Nanobody substitutions on the strand-and-helix face of the IclR-ED domain-containing protein

A methionine is the most distinctive residue of this site. It sits on a strand of the target, just ahead of alternating threonines and leucines, and beside it lies the greasy side of a helix. The target is the IclR-ED domain-containing protein, and the binder is a nanobody, a single antibody domain that reaches its target mostly through three loops (CDRs). Structures and outcomes alike were computed: a structure-prediction model's own rating of each interface stood in for binding, and nothing was tested at the bench.

Target sequence: MTAKATGESMNREFRNENGEVIVSSSANVGINTIGSMTLTLLDAQKIKDSETIVEELKALIDDVLAMSAKYLN
Starting nanobody sequence: DVQLVESGGGLVQAGGSLRLSCAASGFTFSDHNMYWGRQAPGKGREWVSGIFSAIPIKAYASSVKGRFTISRDNAKNTLYLQMNNLKPEDTALYYCVKGDAGIFIINFGVSEFDYWGQGTQVTVSS

Structure prediction before any mutation:
């Protein structure tokens, strides 16, 4: 019998220039799960004020989708 | 009470375009992430696209990326889905979905949201 990875998860925090966490994320992907990513938006105004959060979140979304693809059959 | 009313569906030939609308009421629309989902005949509900309330980020299922564009008009409390280059496999009942104010979800299969519209039918003929 051979064991094989069936999924993975990640957690990330995104901070503003003052070092405050403004977004946290949890993602779970795998062949035994439907797969999902949840972003918790901790402060809407600070998120709107961030110059970098859009590009950081776009990159995370791309990473999660690439991670999910490893487990597609 | 939360109300989501979809419109704009119809019968269209493959390669065609449709624009779906969702009129929202009963909550502060501009504070909530919003989504489109769909259910094809004989299949479970599928997450199609999502749009953030606070930042200009949109996300798409791989099956529709590059062909569909989600947008919103906060002044009109309306969510949109522009569907281009439609394929027969896009045939489904399309649902507007209200997200939570503090959470954005990409769901690769089953939706967990409490508030869905009744849906608008999109049928794509070959």
């Amino acid at each position: 019998m051979t064991a094989k990875a069936t999924g993975e998860s990640m957690n990330r925090e995104f901070r503003n220039e003052n070092g405050e966490v403004i977004v946290s994320s949890s993602a779970n992907v795998g062949i035994n799960t439907i797969g999902s990513m949840t972003l918790t938006l901790l402060d809407a105004q600070k998120i709107k004020d961030s110059e970098t959060i859009v590009e950081e979140l776009k990159a995370l979304i791309d990473d999660v989708l690439a991670m999910s693809a490893k487990y597609l059959n | 009470d939360v109300q989501l009313v979809e419109s704009g569906g119809g019968l269209v030939q493959a390669g065609g375009s449709l624009r779906l609308s969702c009129a929202a009421s009963g909550f502060t629309f501009s504070d909530h992430n919003m989504y489109w989902g769909r259910q094809a005949p004989g299949k479970g509900r599928e997450w199609v696209s999502g749009i953030f309330s606070a930042i200009p980020i949109k996300a798409y299922a791989s099956s529709v990326k590059g062909r569909f564009t989600i947008s919103r008009d906060n002044a009109k409390n309306t969510l949109y889905l522009q569907m281009n280059n439609l394929k027969p496999e896009d045939t489904a009942l399309y649902y507007c979905v209200k997200g939570d104010a503090g959470i954005f979800i990409i769901n690769f299969g089953v939706s967990e949201f409490d508030y869905w519209g009744q849906g608008t039918q999109v049928t794509v003929s070959s």

Residues are numbered straight along each chain, not by an antibody scheme. The methionine is M37 of the target. In the starting model the nanobody's CDR3 ran along the strand from G35 to L41, with backbone hydrogen bonds from G102, F104, I106 and F108 to the backbones of L41, L39, M37 and G35. CDR2 covered the helices: I55, P56 and I57 packed around V54, while F52 lay on the strand leucines L39 and L41. Each trial below was compared with the working design, meaning the best so far, and a substitution was carried forward only if it ranked higher.

Trial 1 was I106->L, in the middle of CDR3. I106 packed on target M37 and I61, and its backbone hydrogen-bonded to that of M37. The variant ranked level with the working design, which stayed as it was. The predicted pose shifted, however: L106 now paired its backbone with G35 and packed on M37, V64 and L65, while F104 moved its backbone bond from L39 to M37. F52 lost L41, and G102 lost its backbone bond there. The exchange of one set of greasy contacts for another may be why the ranking held.

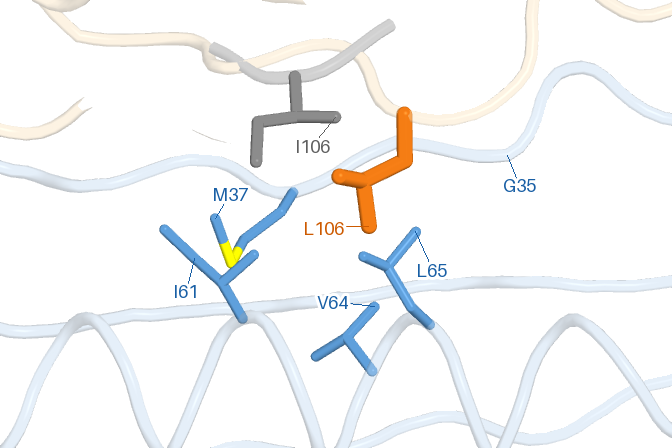
Close-up of I106->L, with the old side chain in gray, the new one in orange and target residues G35, M37, I61, V64 and L65 in blue. Each close-up shows one of several predicted models, with close polar atoms joined by dashes; the text follows the consensus of the predictions, so the two can differ.

Trial 2 joined two substitutions, F52->N in CDR2 and A101->G in CDR3. F52 packed on target L39 and L41, and A101 only grazed L41. The pair ranked far lower, and the model could not place the variant with confidence, so there are no new contacts to read. Putting a polar asparagine where an aromatic ring had covered two leucines is a plausible cause, but A101->G was not tried alone and its share is unknown.

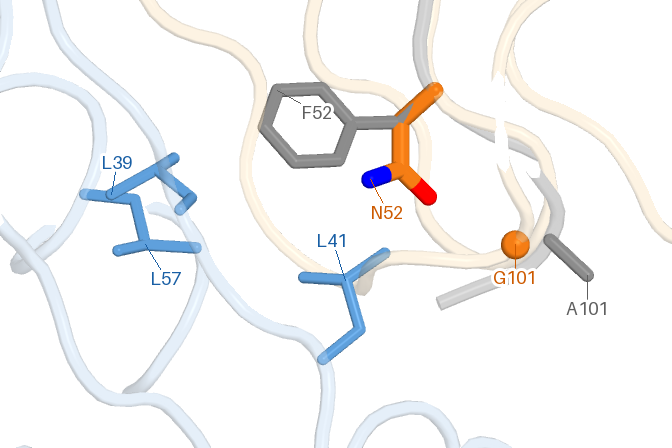
Close-up of F52->N + A101->G, laid onto the earlier design's pose, with target residues L39, L41 and L57.

Trial 3 was I103->L in CDR3. I103 made slight contact with target T38 and L39. The variant ranked level, and the working design was kept. L103 packed more firmly on T38, but F52 lost L41, F104 lost its packing on L39 and I106 lost I61. Leucine is as greasy as isoleucine and about the same size, so a small predicted effect is unsurprising.

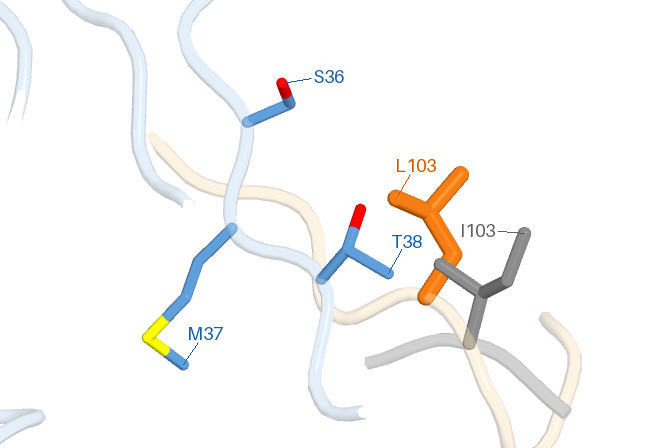
Close-up of I103->L, with the old binder laid onto the new pose and target residues S36, M37 and T38.

Trial 4 was A54->N in CDR2, where the small A54 came near target K48 without packing closely. This one also ranked level. N54 had no steady contact with the target. The alanine had contributed little contact to begin with, which probably explains why its loss went unnoticed.

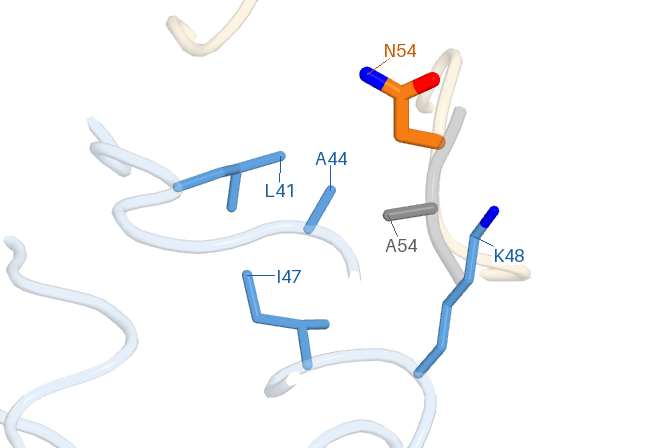
Close-up of A54->N, with target residues L41, A44, I47 and K48.

Trial 5 returned to position 103 with I103->F, from the same light touch on target T38 and L39. No real change in rank followed. F103 packed on T38 and T40, two threonines with partly polar side chains. The added aromatic surface found more to touch, but apparently nothing that improved the prediction.

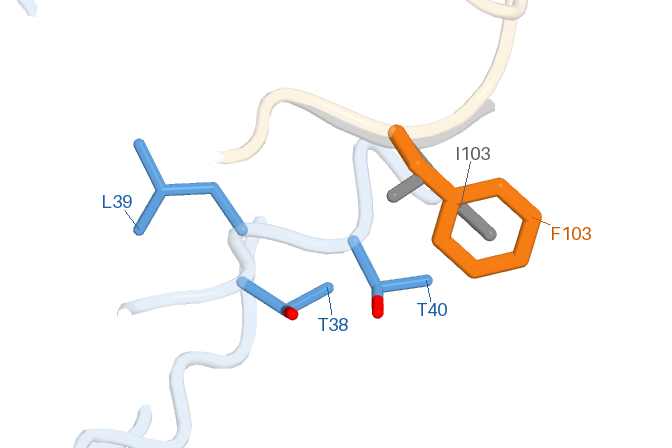
Close-up of I103->F, with target residues T38, L39 and T40.

Trial 6 was I106->V, again starting from an isoleucine packed on target M37 and I61 and bonded through its backbone to M37. The shorter side chain ranked about even with the original. V106 kept the backbone bond and the packing on M37, and exchanged I61 for L65. Valine is smaller but still greasy, which likely suits this mostly hydrophobic patch well enough.

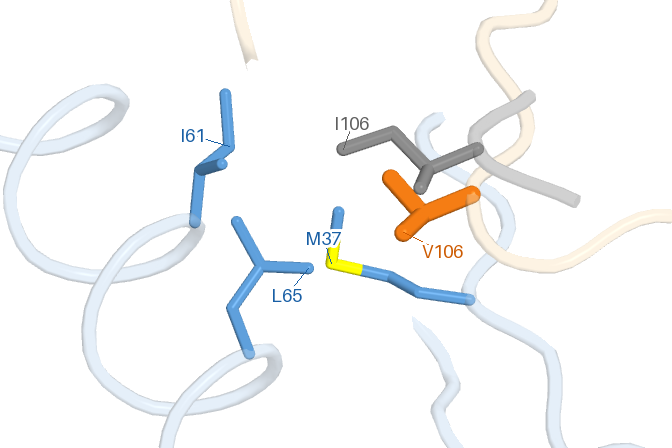
Close-up of I106->V, with target residues M37, I61 and L65.

Trial 7 was N107->E in CDR3. N107 sat at the edge of the contact, lightly touching target I34 and G35. The substitution ranked higher, and E107 joined the working design. Its own contacts stayed light, now with G35 and S36, while the neighboring F108 gained packing on V29. The change adds a negative charge, but the contacts show no charged partner for it, so the predicted gain is not really explained.

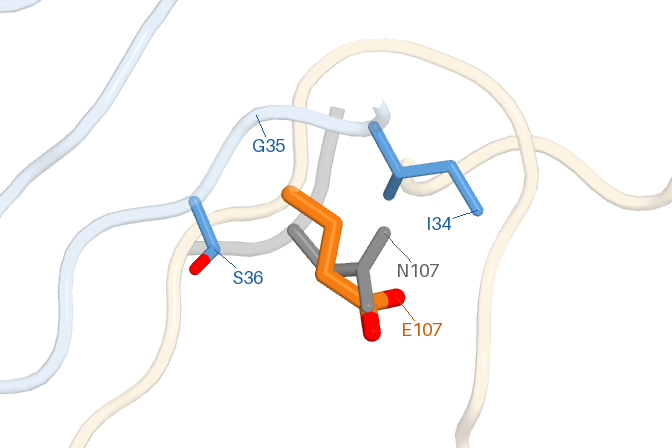
Close-up of N107->E, with target residues I34, G35 and S36.

Trial 8 repeated I106->L, now with E107 present. I106 had the same partners as before, M37 and I61 of the target, plus its backbone bond to M37. This time the leucine ranked lower and was not kept. L106 held the backbone bond and M37 but lost I61, and I55 in CDR2 lost its packing on V54. The fewer greasy contacts fit the drop; the same substitution had ranked level in the starting design, so its effect seems to depend on the pose around it.

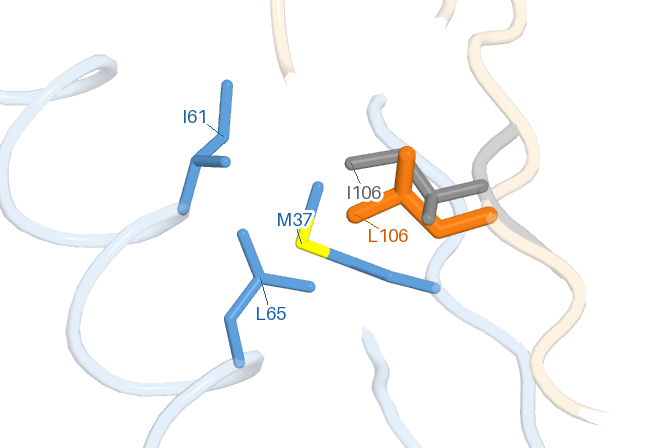
Close-up of I106->L, with target residues M37, I61 and L65.

Trial 9 was I57->V in CDR2. I57 packed on target V54, L57 and K58 along the helix. The variant ranked higher, and V57 was carried forward. V57 kept V54 and K58 but gave up L57, which F52 of the binder then packed against. A slightly smaller side chain may have left room for that rearrangement, though this is only an inference.

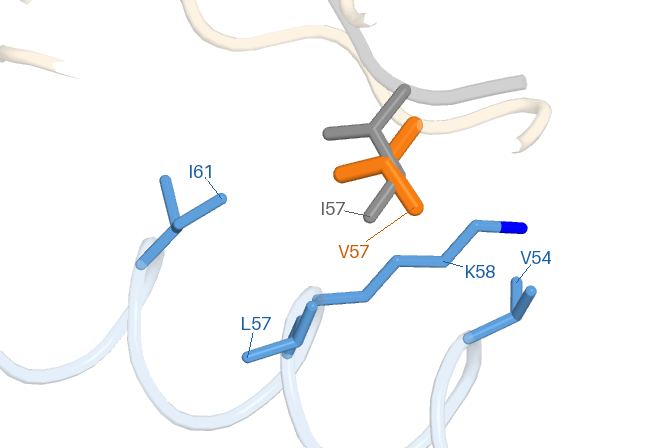
Close-up of I57->V, with target residues V54, L57, K58 and I61.

Trial 10 combined F52->M in CDR2 with I105->T in CDR3. F52 now packed on target L39, L41 and L57, and I105 lightly touched M37 and T38. Together they ranked higher, and both entered the working design. M52 packed on L41 and L57 but no longer on L39, and T105 kept the same light contacts as the isoleucine. Methionine is greasy without being aromatic, so it can still serve the leucines, but the two substitutions were never separated and neither can be credited with the predicted gain.

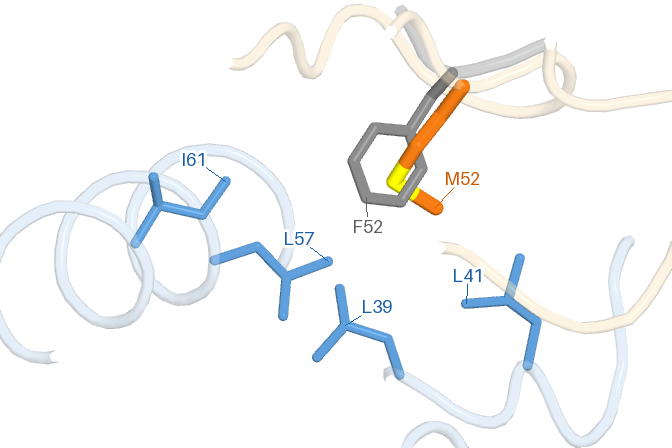
Close-up of F52->M, with target residues L39, L41, L57 and I61.

Trial 11 was I106->W, a far larger aromatic side chain in place of the isoleucine that packed on target M37 and I61. It ranked far lower. W106 kept its backbone bond to M37 and its packing there, but lost I61. The likeliest reason is size: the spot beside M37 seems poorly suited to so bulky a group.

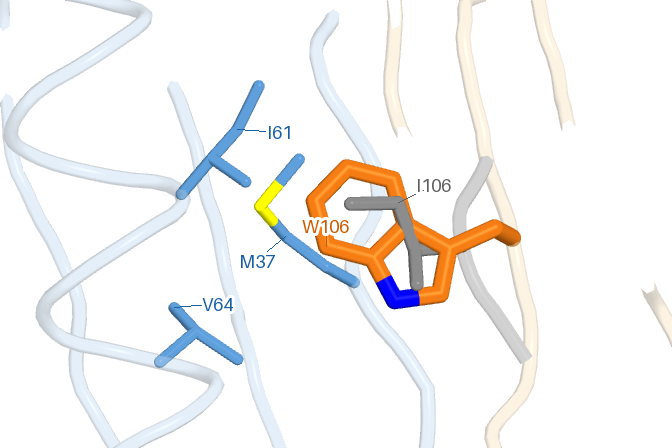
Close-up of I106->W, with target residues M37, I61 and V64.

Trial 12 paired I106->W with G102->N. G102 offered a backbone bond to the backbone of target L41, and I106 had its usual hold on M37 and I61. The pair ranked far below the working design. On paper its contacts looked complete: N102 kept the bond to L41, W106 kept M37 and I61, and the T105 side chain gained hydrogen bonds to T38 and to the backbone of M37. Contact lists therefore do not explain the fall, although the tryptophan had already done as badly alone.

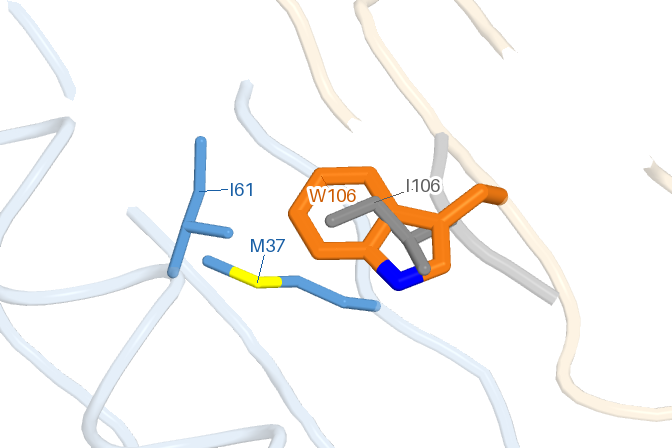
Close-up of I106->W, with target residues M37 and I61.

Trial 13 paired I106->W with I103->M. I103 lightly touched target T38, L39 and L41, while I106 again packed on M37 and I61. The result ranked far lower, with no placement the model trusted, so neither new side chain has contacts worth interpreting. The bulk of the tryptophan is again a reasonable suspect, and I103->M by itself remains untested.

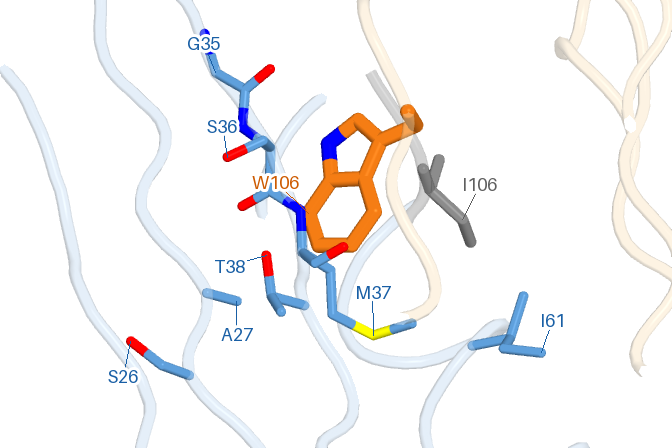
Close-up of I106->W, laid onto the earlier design's pose, with target residues S26, A27, G35, S36, M37, T38 and I61.

Trial 14 paired I106->W with F108->I. In the working design F108 was the busiest side chain of CDR3, packing on target V29, G35, S36, V64, L65 and S68, with a backbone bond to G35; I106 held M37 and I61. The double variant ranked far lower. W106 packed on M37, I61 and L65, and the T105 side chain bonded to the backbone of M37, but I108 packed only on G35 while keeping its backbone bond. The smaller isoleucine covers much less here, yet this trial alone cannot divide the loss between the two positions.

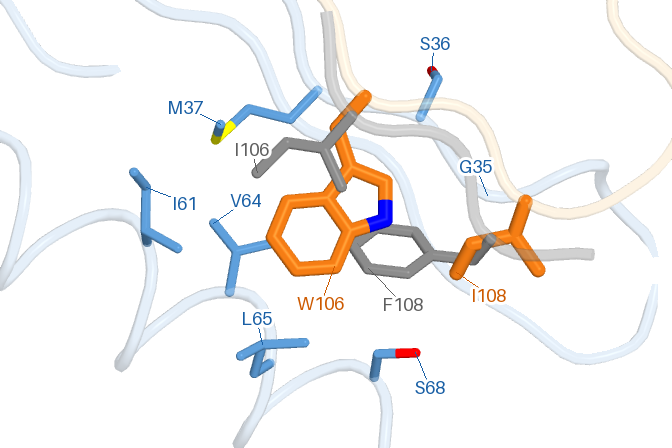
Close-up of F108->I + I106->W, with target residues G35, S36, M37, I61, V64, L65 and S68.

Trial 15 paired I106->W with E112->A. E112 lay near target I34 with little contact, and I106 packed on M37 and I61. This pair also ranked far lower, and the model gave no dependable pose. The tryptophan alone had fallen as far, so what the loss of E112's negative charge does is left open.

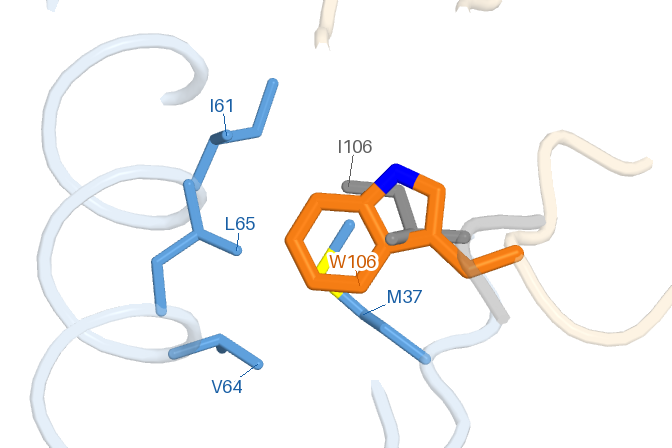
Close-up of I106->W, with target residues M37, I61, V64 and L65.

Trial 16 tested F108->I alone, replacing the ring that packed on target V29, G35, S36, V64, L65 and S68. The variant ranked lower, and F108 was retained. I108 kept the backbone bond to G35 and packed on G35, S68 and L72, losing V29, S36, V64 and L65. Isoleucine is greasy but smaller and not aromatic, which probably leaves this broad patch less well covered.

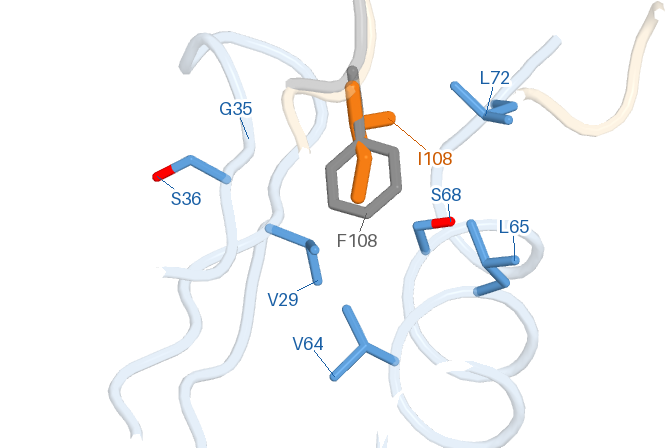
Close-up of F108->I, with target residues V29, G35, S36, V64, L65, S68 and L72.

Trial 17 tested G102->N alone, at the position whose backbone bonded to that of target L41. It ranked level, and the glycine stayed. N102 made the same backbone bond and no new contact. Since the contribution here comes from the backbone, a changed side chain would be expected to matter little.

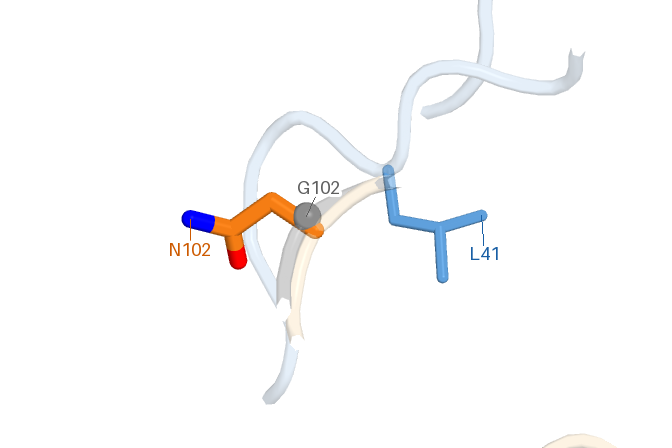
Close-up of G102->N, with target residue L41.

Trial 18 was I55->T in CDR2. I55 packed on target I47 and V54, two greasy helix residues. The threonine ranked lower, and I55 was kept. T55 still packed on V54 but lost I47. A smaller, more polar side chain is a likely poor match for that pair.

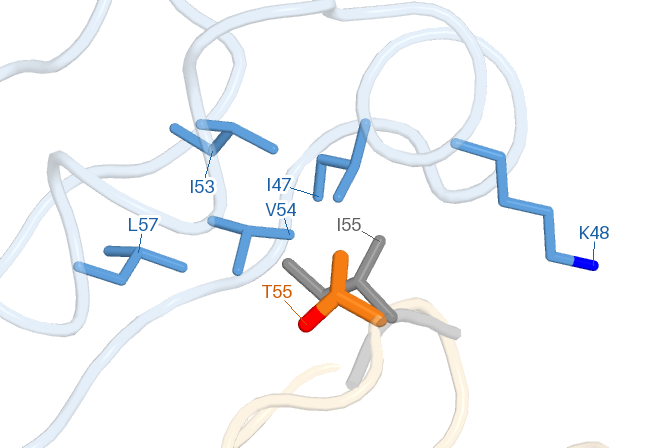
Close-up of I55->T, with target residues I47, K48, I53, V54 and L57.

The best design overall was therefore the one reached in trial 10, carrying N107->E, I57->V, F52->M and I105->T. It ranked far higher than the starting nanobody, with moderate confidence in its predicted interface.

Best design sequence: DVQLVESGGGLVQAGGSLRLSCAASGFTFSDHNMYWGRQAPGKGREWVSGIMSAIPVKAYASSVKGRFTISRDNAKNTLYLQMNNLKPEDTALYYCVKGDAGIFTIEFGVSEFDYWGQGTQVTVSS

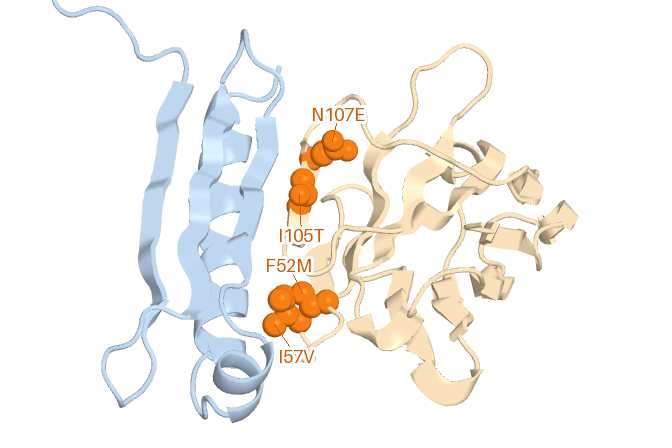
The whole final complex, with the target in pale blue, the binder in pale orange and the side chains that differ from the start as orange spheres.

What this target wants, as far as the predictions go, is a CDR3 that pairs with its strand and greasy side chains that cover the neighboring helices. The backbones of G102, F104, I106 and F108 carry the pairing, to target L41, L39, M37 and G35. At 102 the side chain seems to matter little, since asparagine alone ranked level. Position 106, against M37 and I61, favors a mid-sized greasy residue. Isoleucine is the safest choice; valine ranked level in the starting design, leucine ranked level there but lower later, and tryptophan ranked far lower alone and in every combination tried. At 108 the predictions favor phenylalanine, whose broad aromatic surface covers the patch from V29 to S68 better than isoleucine did.

In CDR2, position 55 favors greasy isoleucine against I47 and V54 over the more polar threonine. Position 57 favors valine over isoleucine, a modest trim that keeps the side chain greasy. Position 52 faces leucines and appears to want a greasy side chain: methionine came with a gain and asparagine with a large loss, but each was tried alongside a second substitution, so that lesson is tentative. The same doubt covers threonine at 105.

Glutamate at 107 is favored, for reasons the contacts do not show. Positions 54 and 103 tolerated the single substitutions tried, and so look like poor places to expect large gains. The final model also shows a salt bridge between binder K65 and target D62; no trial tested it, but keeping that lysine is a sensible default. Above all, the predictions advise against great bulk beside M37 and against polar side chains facing the greasy helix residues.